Researcher: The target is a DUF1638 domain-containing protein from Spirochaetota.

Target sequence: MSIKIISCSIFKNEIRKLIETGELSYQVDFIDSMLHIYPEKLQIVLENYVNRNKHDTIVITYGDCYPYMLDLENQHNIARTPGINCCEIILGHTLYSQLRKEGAFFMMPEWTTRWKEVFKSHLGLTQENAGYLMKEFHTKLIYLDTGLVDIPYKNLENMSDYVGLPYEILSVSLSNLKDSLQSSIEKVRKI

Starting nanobody, numbered sequentially along the chain: QVQLQESGGGLVQPGGSLRLSCAASGSIDSITTMGWYRQVPGKERELVATITRKGNIFFADSARGRFTISRGNAKNTVYLQMNNLKPEDTAVYYCWSLDWRDHTMSTWGQGTQVTVSS

Modelled complex:
Amino acid sequence: MSIKIISCSIFKNEIRKLIETGELSYQVDFIDSMLHIYPEKLQIVLENYVNRNKHDTIVITYGDCYPYMLDLENQHNIARTPGINCCEIILGHTLYSQLRKEGAFFMMPEWTTRWKEVFKSHLGLTQENAGYLMKEFHTKLIYLDTGLVDIPYKNLENMSDYVGLPYEILSVSLSNLKDSLQSSIEKVRKI
Amino acid sequence: QVQLQESGGGLVQPGGSLRLSCAASGSIDSITTMGWYRQVPGKERELVATITRKGNIFFADSARGRFTISRGNAKNTVYLQMNNLKPEDTAVYYCWSLDWRDHTMSTWGQGTQVTVSS
């Protein structure tokens, strides 16, 4: 009986850093961050993982990202990281809520490297509608710099031009992600 | 999370009409924009029309003048009225919604087939 972590790949570099520094010492498997636009495929992958590891304790590093997440996390051997999405998980509730109210649209490093797929396939933006749709509820893009890769200025400029919003860079520590994982591990240990 | 359910697709002759419906359920309070995209096998999804909570409407050039989009009164439903249908309108039509509270920001329906043929 062991604790295993399954995570959205949006956190791949960040979780690997926590493992590298000894702050996390569990097996972690990753699912492609774009898979949630195919909810049936994501469901199959997650259910297969849970079934293969039904004798283990499982921590799920996901926000509330697809319609079946609540049913999955209600199983007695499973806990999910607190937070509505990956950005709340890494920023913490208070800072996430403040910046969202200021009109921020957040970008994790992993999604910034694949920003065209995120904007077009995941969000459904087109060259014609992107600025119109984004500006209705957002004032700025915020890149969440976790310090693990060089800041992708070219991608940020292209994204900024695509949606017609300025971008900002925010330095973010891994402490909230670490604390969320540890609290979820503590929950399943008490079960 | 938001779930979208499309209905109203089918087979129609050129020049005919269809009305598509999409109902949203789940965490719908923050949905800001809904709309329709379509996809022909082997091609990218393309925009058809969107409507925002504020009532602003955008149409792709291919739909302008032939299609209308509306949102149910105080409701989580969007309608696409398609008139004067042409064979090139044959596609799977996907309902789409935008919810800015969630970092994912959009949800797609399962799609409904529209086929225009004689």
């Amino acid at each position: 009986m062991s604790i295993k972590i399954i995570s959205c790949s949006i956190f791949k570099n960040e979780i690997r850093k926590l493992i590298e520094t000894g702050e996390l010492s569990y097996q972690v498997d990753f699912i492609d961050s774009m898979l949630h636009i195919y909810p049936e495929k994501l469901q199959i992958v997650l259910e297969n993982y849970v079934n293969r590891n039904k004798h283990d304790t499982i921590v799920i590093t996901y926000g509330d990202c697809y319609p079946y997440m609540l049913d999955l996390e209600n199983q007695h051997n499973i806990a999910r990281t607190p937070g509505i999405n990956c950005c709340e998980i890494i920023l913490g509730h208070t800072l996430y809520s403040q910046l969202r109210k200021e009109g921020a649209f957040f970008m994790m490093p992993e999604w910034t490297t694949r920003w065209k797929e995120v904007f077009k396939s995941h969000l459904g933006l087109t060259q014609e509608n992107a600025g119109y749709l984004m500006k209705e509820f957002h004032t700025k893009l915020i890149y969440l710099d976790t310090g693990l890769v060089d800041i992708p200025y070219k991608n940020l400029e292209n994204m900024s031009d695509y949606v017609g919003l300025p971008y900002e860079i925010l330095s973010v520590s891994l402490s909230n992600l670490k604390d969320s994982l540890q609290s979820s591990i503590e929950k399943v240990r008490k079960i | 999370q938001v779930q979208l359910q499309e209905s109203g697709g089918g087979l129609v002759q050129p020049g005919g009409s269809l009305r598509l419906s999409c109902a949203a359920s789940g965490s719908i309070d923050s949905i800001t924009t809904m709309g329709w995209y379509r996809q022909v096998p082997g091609k990218e999804r393309e925009l058809v029309a969107t409507i925002t909570r504020k009532g602003n409407i955008f149409f792709a050039d291919s739909a302008r003048g032939r299609f209308t989009i509306s949102r149910g009164n105080a409701k989580n439903t969007v309608y696409l009225q398609m008139n004067n249908l042409k064979p090139e309108d044959t596609a799977v039509y996907y309902c789409w919604s935008l919810d800015w509270r969630d970092h994912t920001m959009s949800t797609w329906g399962q799609g409904t087939q529209v086929t225009v043929s004689s």

Modeller: Every structure and binding outcome here is computed, and none is measured.

Researcher: What does T104A/S106D do in the binder's CDR3?

Modeller: The starting nanobody has no reliable placement on the target, so neither old residue has known partners. This design comes out behind in the prediction. It also lacks a dependable placement, so contacts cannot explain the drop.

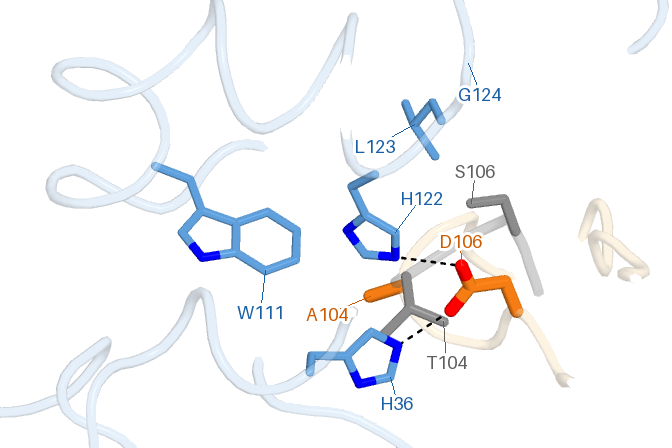
Binder T104A/S106D near target H122 and L123, with old side chains gray, new ones orange and target residues blue. Each close-up shows one of several predicted models, with close polar atoms joined by dashes; a bond that most other predictions lack is treated as absent in the text.

Researcher: What about K54T in CDR2 with W100M/T104V/S106F in CDR3?

Modeller: Again, the old residues have no trustworthy contacts. The prediction puts this design behind the start. Its position remains uncertain, and no single substitution can be blamed.

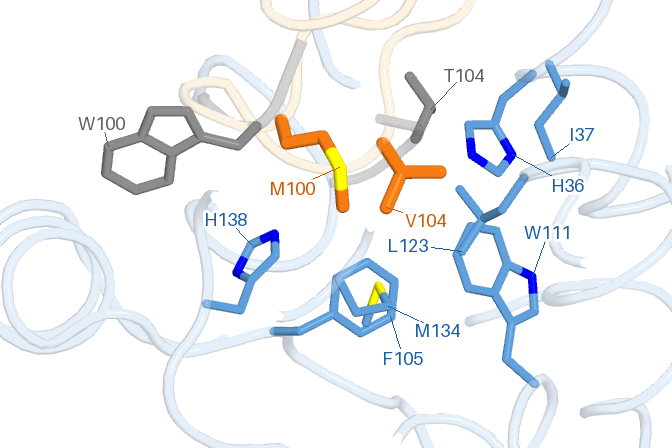
Binder W100M/T104V near target F105, L123 and M134.

Researcher: And T33I/D102R?

Modeller: T33 is in CDR1 and D102 in CDR3, both without established partners. The result is about level with the start. Adding a hydrophobic group and reversing a charge leaves the placement unresolved, so the start is kept.

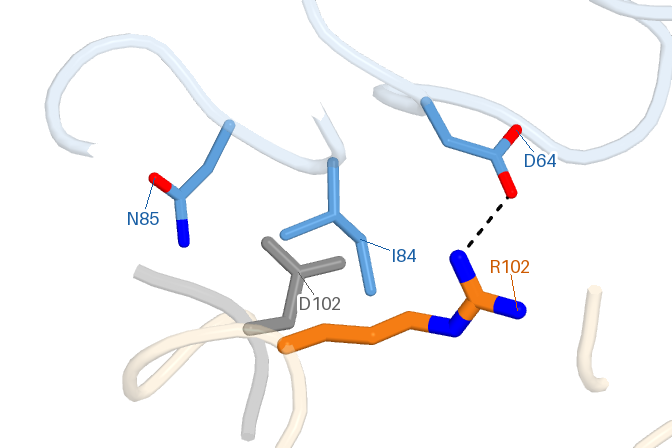
Binder D102R near target D64, I84 and N85.

Researcher: How does T104V fare alone?

Modeller: It swaps the unplaced threonine's hydroxyl for a methyl group, and comes out roughly even, still without a clear position. The earlier drop with T104V therefore probably involves its companion substitutions.

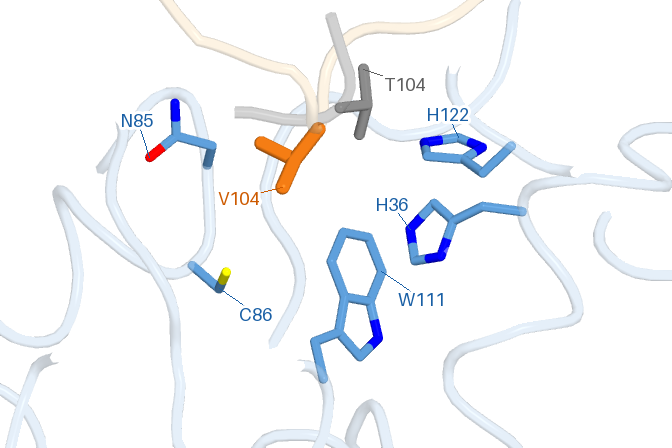
Binder T104V near target N85, W111 and H122.

Researcher: What happens with W96Y?

Modeller: Binder W96, at the base of CDR3, has no assignable contacts. The prediction hardly moves. The tyrosine only grazes target L123, apparently too little to anchor the loop, and is not retained.

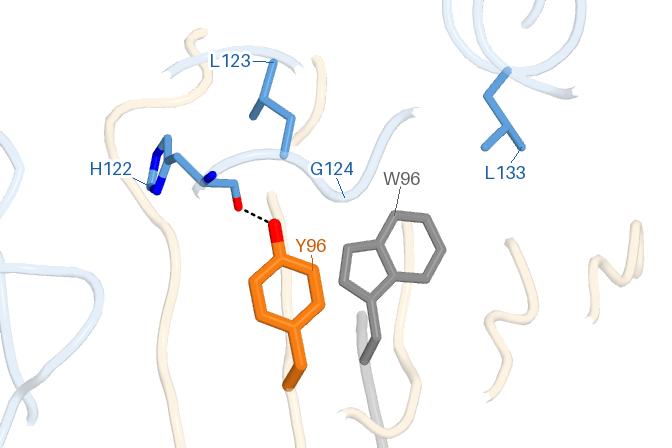
Binder W96Y near target H122, L123 and L133.

Researcher: And N56Q/W96Q/H103W/M105Y?

Modeller: These span CDR2 and CDR3, where the old contacts remain unknown. This design ties approximately with the start, which stays the best design so far. Binder Q56 rests against target Y132, and Q96 hydrogen-bonds to the backbone of target H122 and L123. Binder W103 lies among hydrophobic target residues including F105, W111 and L123, while Y105 meets target N85. These plausible contacts bring no predicted gain.

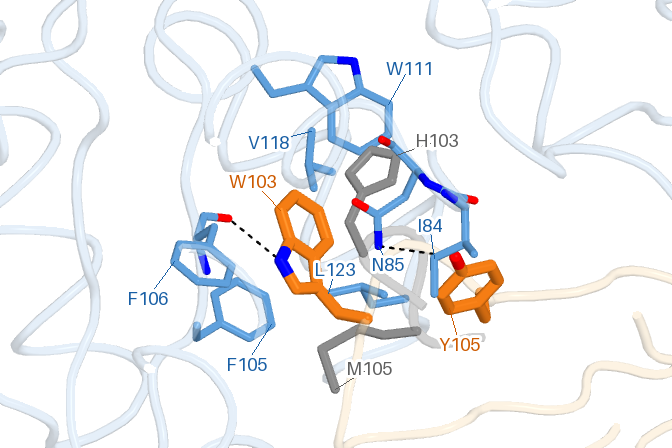
Binder H103W/M105Y near target N85, F105, W111 and L123.

Researcher: What does K54H/R101G do?

Modeller: It replaces long, positive side chains in CDR2 and CDR3, neither with known partners. The design comes out far ahead in the prediction, and both substitutions carry forward. Binder H54 hydrogen-bonds to target E136 and lies against E136 and F137, while G101 just brushes target R100. Histidine offers both a polar group and a flat ring, and losing the arginine may relieve repulsion from target R100. Either substitution could be responsible.

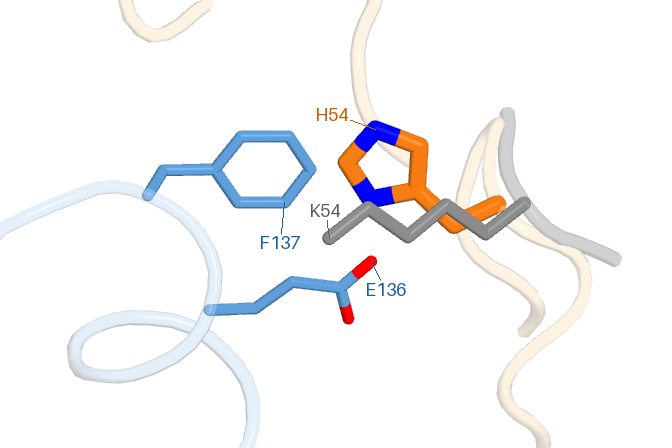
Binder K54H beside target E136 and F137.

Researcher: From there, what about F58N?

Modeller: Binder F58 in CDR2 covers target E128, N129 and Y132. The substitution falls far behind the best design so far, and the placement becomes unreliable again. In this background, the ring's broad contact seems to help hold the nanobody in position.

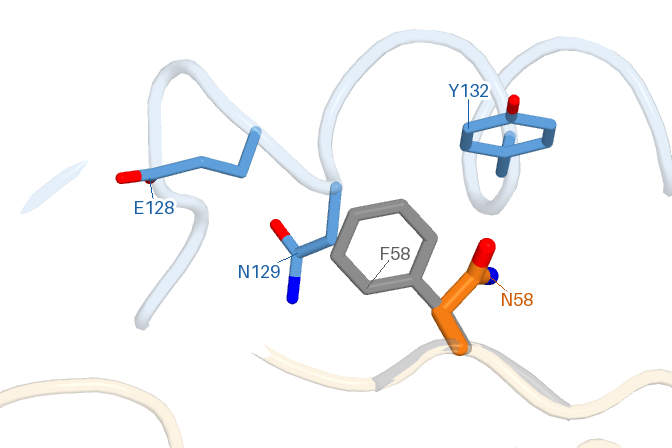
Binder F58N, laid onto the earlier design's pose, beside target E128, N129 and Y132.

Researcher: And L98F?

Modeller: Binder L98 in CDR3 sits against target L123. The prediction places the phenylalanine version far behind. Its ring only skims target L123, L125, L133 and M134. Binder S106 gains a hydrogen bond to the L123 backbone, but T52 and H54 lose theirs to target E136, and Y37 leaves target T126. The bulkier side chain probably shifts the whole nanobody.

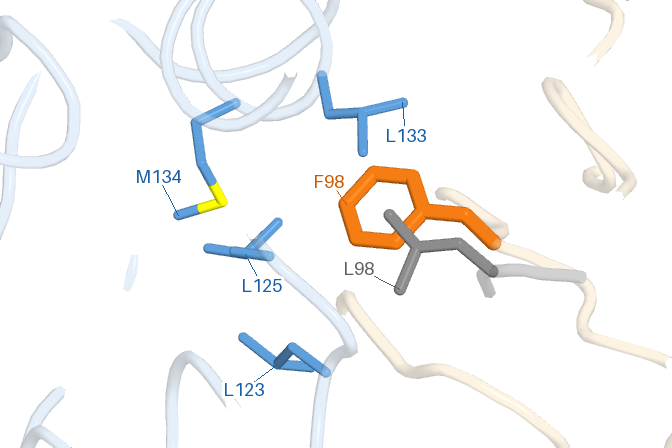
Binder L98F near target L123, L125, L133 and M134.

Researcher: How about T52S/S106L?

Modeller: Binder T52 hydrogen-bonds to target E136 and contacts E136 and F137. Binder S106 hydrogen-bonds to the target's H122 backbone and touches L123. This pair ends up far behind, with no dependable placement. Serine lacks threonine's methyl group and leucine lacks serine's hydroxyl, so either CDR2 packing or CDR3 hydrogen bonding could suffer.

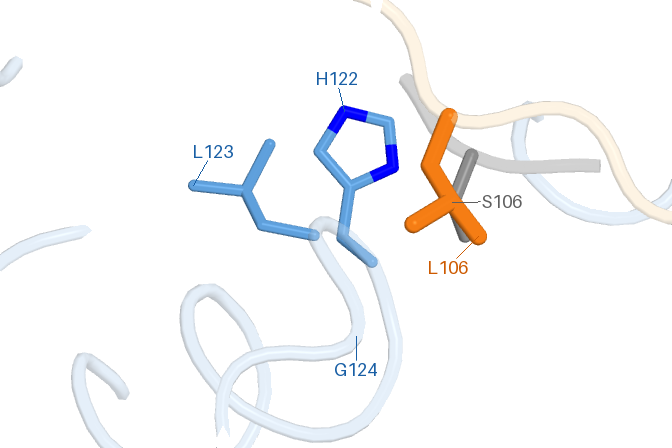
Binder S106L near target H122, L123 and G124.

Researcher: What does W100L do?

Modeller: Binder W100 in CDR3 spreads across target F105, L123, L125, L133, M134, F137 and H138. Leucine comes out ahead in the prediction and is kept. It nestles against L133, M134 and F137, and its backbone hydrogen-bonds to H138, although binder H103 loses a hydrogen bond to the target's I84 backbone. A smaller hydrophobic side chain may let the loop settle more comfortably, even while touching less.

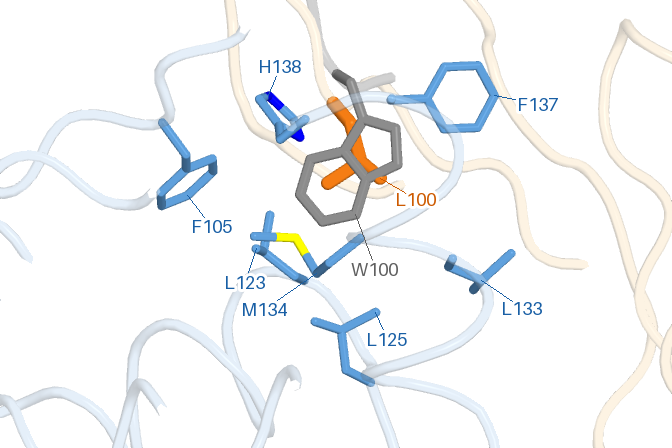
Binder W100L among target L133, M134, F137 and H138.

Researcher: And R53N/F58N/T104P/M105R?

Modeller: In CDR2, R53 leans on target F137, and F58 covers target E128, N129 and Y132. In CDR3, T104 contacts target F105 and L123, with its backbone hydrogen-bonded to H122, while M105 is only loosely near H122 and L123. Together the substitutions come out ahead, making this the best design so far.

Binder N53 keeps F137, N58 keeps only Y132, and P104 keeps target F105 and the H122 bond. Binder R105 adds a hydrogen bond to the target's C65 backbone. Binder H103 regains its I84 bond, while L100 leaves L133. Proline may stiffen CDR3 as arginine tethers it, perhaps offsetting F58N, which was so costly alone. No substitution can take individual credit.

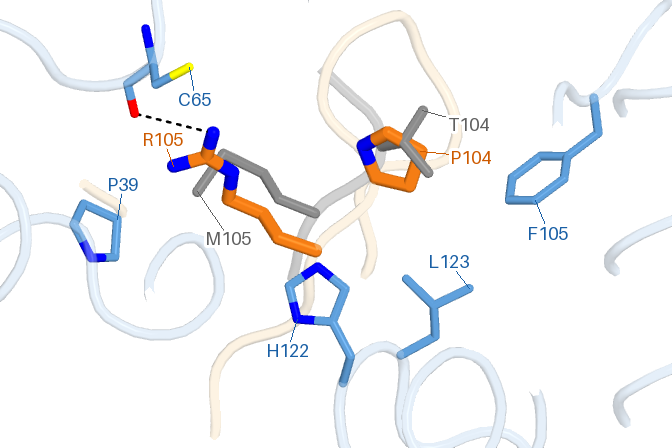
Binder T104P/M105R near target C65, F105 and H122.

Researcher: What about T50I/T52N/W96E/G101E?

Modeller: Binder T50 and T52 hydrogen-bond to target Y132 and E136 respectively, and T52 also touches F137. Binder W96 hydrogen-bonds to the target's L123 backbone and rests on L133, while G101 lies near target R100. The design lands far behind in the prediction.

Binder I50 touches Y132 and L133 but cannot make the hydrogen bond, N52 retains the E136 bond, and E96 only grazes L123 and G124. Binder E101 forms a salt bridge with target R100, and CDR3 gains some hydrophobic contact. However, framework Y37 loses target G124 and T126, and framework L47 loses N129. A charge replacing tryptophan beside hydrophobic residues is a plausible cause, though it is not isolated.

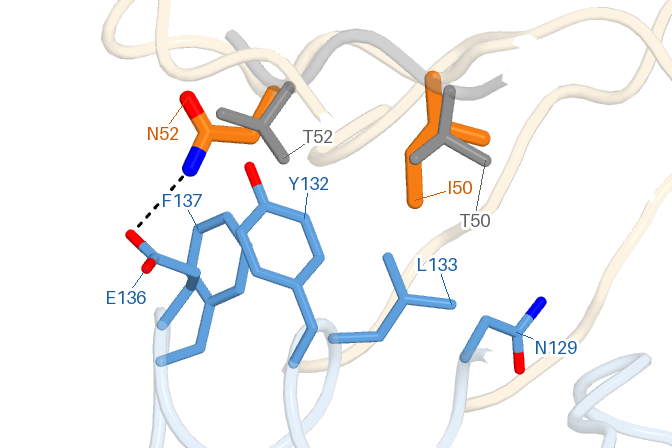
Binder T50I/T52N near target Y132, L133, E136 and F137.

Researcher: And L100R?

Modeller: Binder L100 now contacts target M134, F137 and H138, with its backbone hydrogen-bonded to H138. Arginine comes out far behind, and the nanobody has no reliable placement. A positive charge probably fits poorly in this largely hydrophobic site.

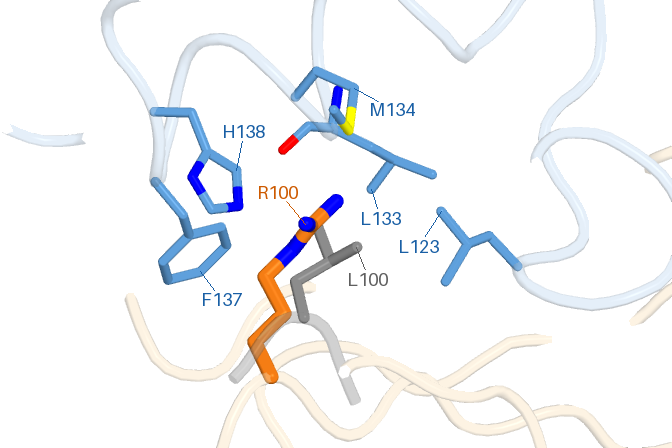
Binder L100R near target M134, F137 and H138.

Researcher: What does L98T/S106G do?

Modeller: Both old residues touch target L123. The S106 side chain hydrogen-bonds to the backbone of target H122 and L123, and its own backbone pairs with that of H122. The prediction leaves this design behind. Binder T98 trades packing for a hydrogen bond to the L123 backbone, and G106 retains only the backbone pairing. Binder L100 and P104 move into contact with L123, but that apparently does not replace the lost leucine and hydroxyl.

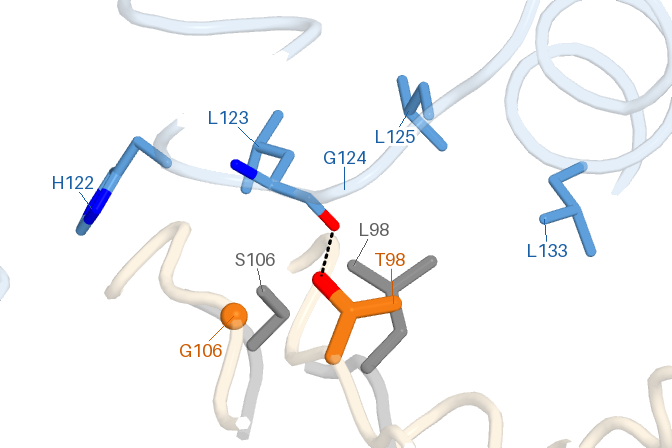
Binder L98T/S106G near target H122, L123 and G124.

Researcher: Which design is best overall?

Modeller: The one carrying R53N/K54H/F58N/W100L/R101G/T104P/M105R. It comes out far ahead of the start in the prediction, with a confidently modelled interface.

Final sequence: QVQLQESGGGLVQPGGSLRLSCAASGSIDSITTMGWYRQVPGKERELVATITNHGNINFADSARGRFTISRGNAKNTVYLQMNNLKPEDTAVYYCWSLDLGDHPRSTWGQGTQVTVSS

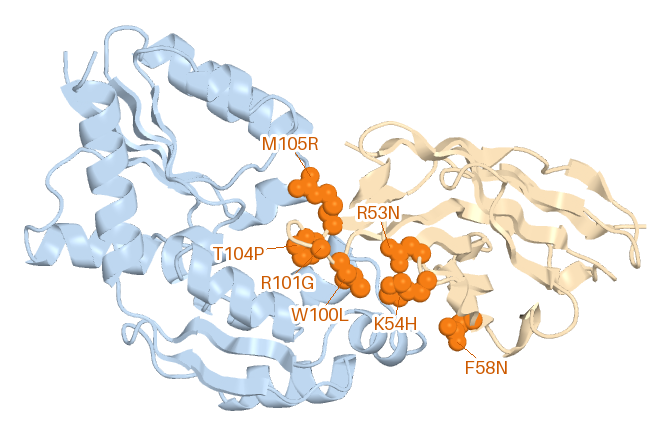
The final complex, with the target pale blue, the binder pale orange and side chains that differ from the start as orange spheres.

Researcher: What does this target want from a binder?

Modeller: The predictions favor compact hydrogen-bonding residues in CDR2 along the target's Y132 to F137 helix. Binder T50 bonds to Y132, while T52, H54 and N56 bond to E136. Framework Y37 and L47 support this at target N129.

In CDR3, they favor leucine at 98 against target L123 and at 100 against M134 and F137. Binder W96, H103, R105 and S106 hydrogen-bond to exposed target backbone, and P104 rests on target F105. Binder D102 pairs with target R100, with glycine beside it at 101. Several of these preferences rest only on modelled contacts or combined substitutions.

The predictions disfavor phenylalanine at binder position 98, arginine at 100, and removing the ring at 58 without other changes. Every design replacing S106 falls behind, though always with other substitutions present. Throughout, they favor side chains that fit while preserving the surrounding hydrogen bonds over those that simply touch more of the target.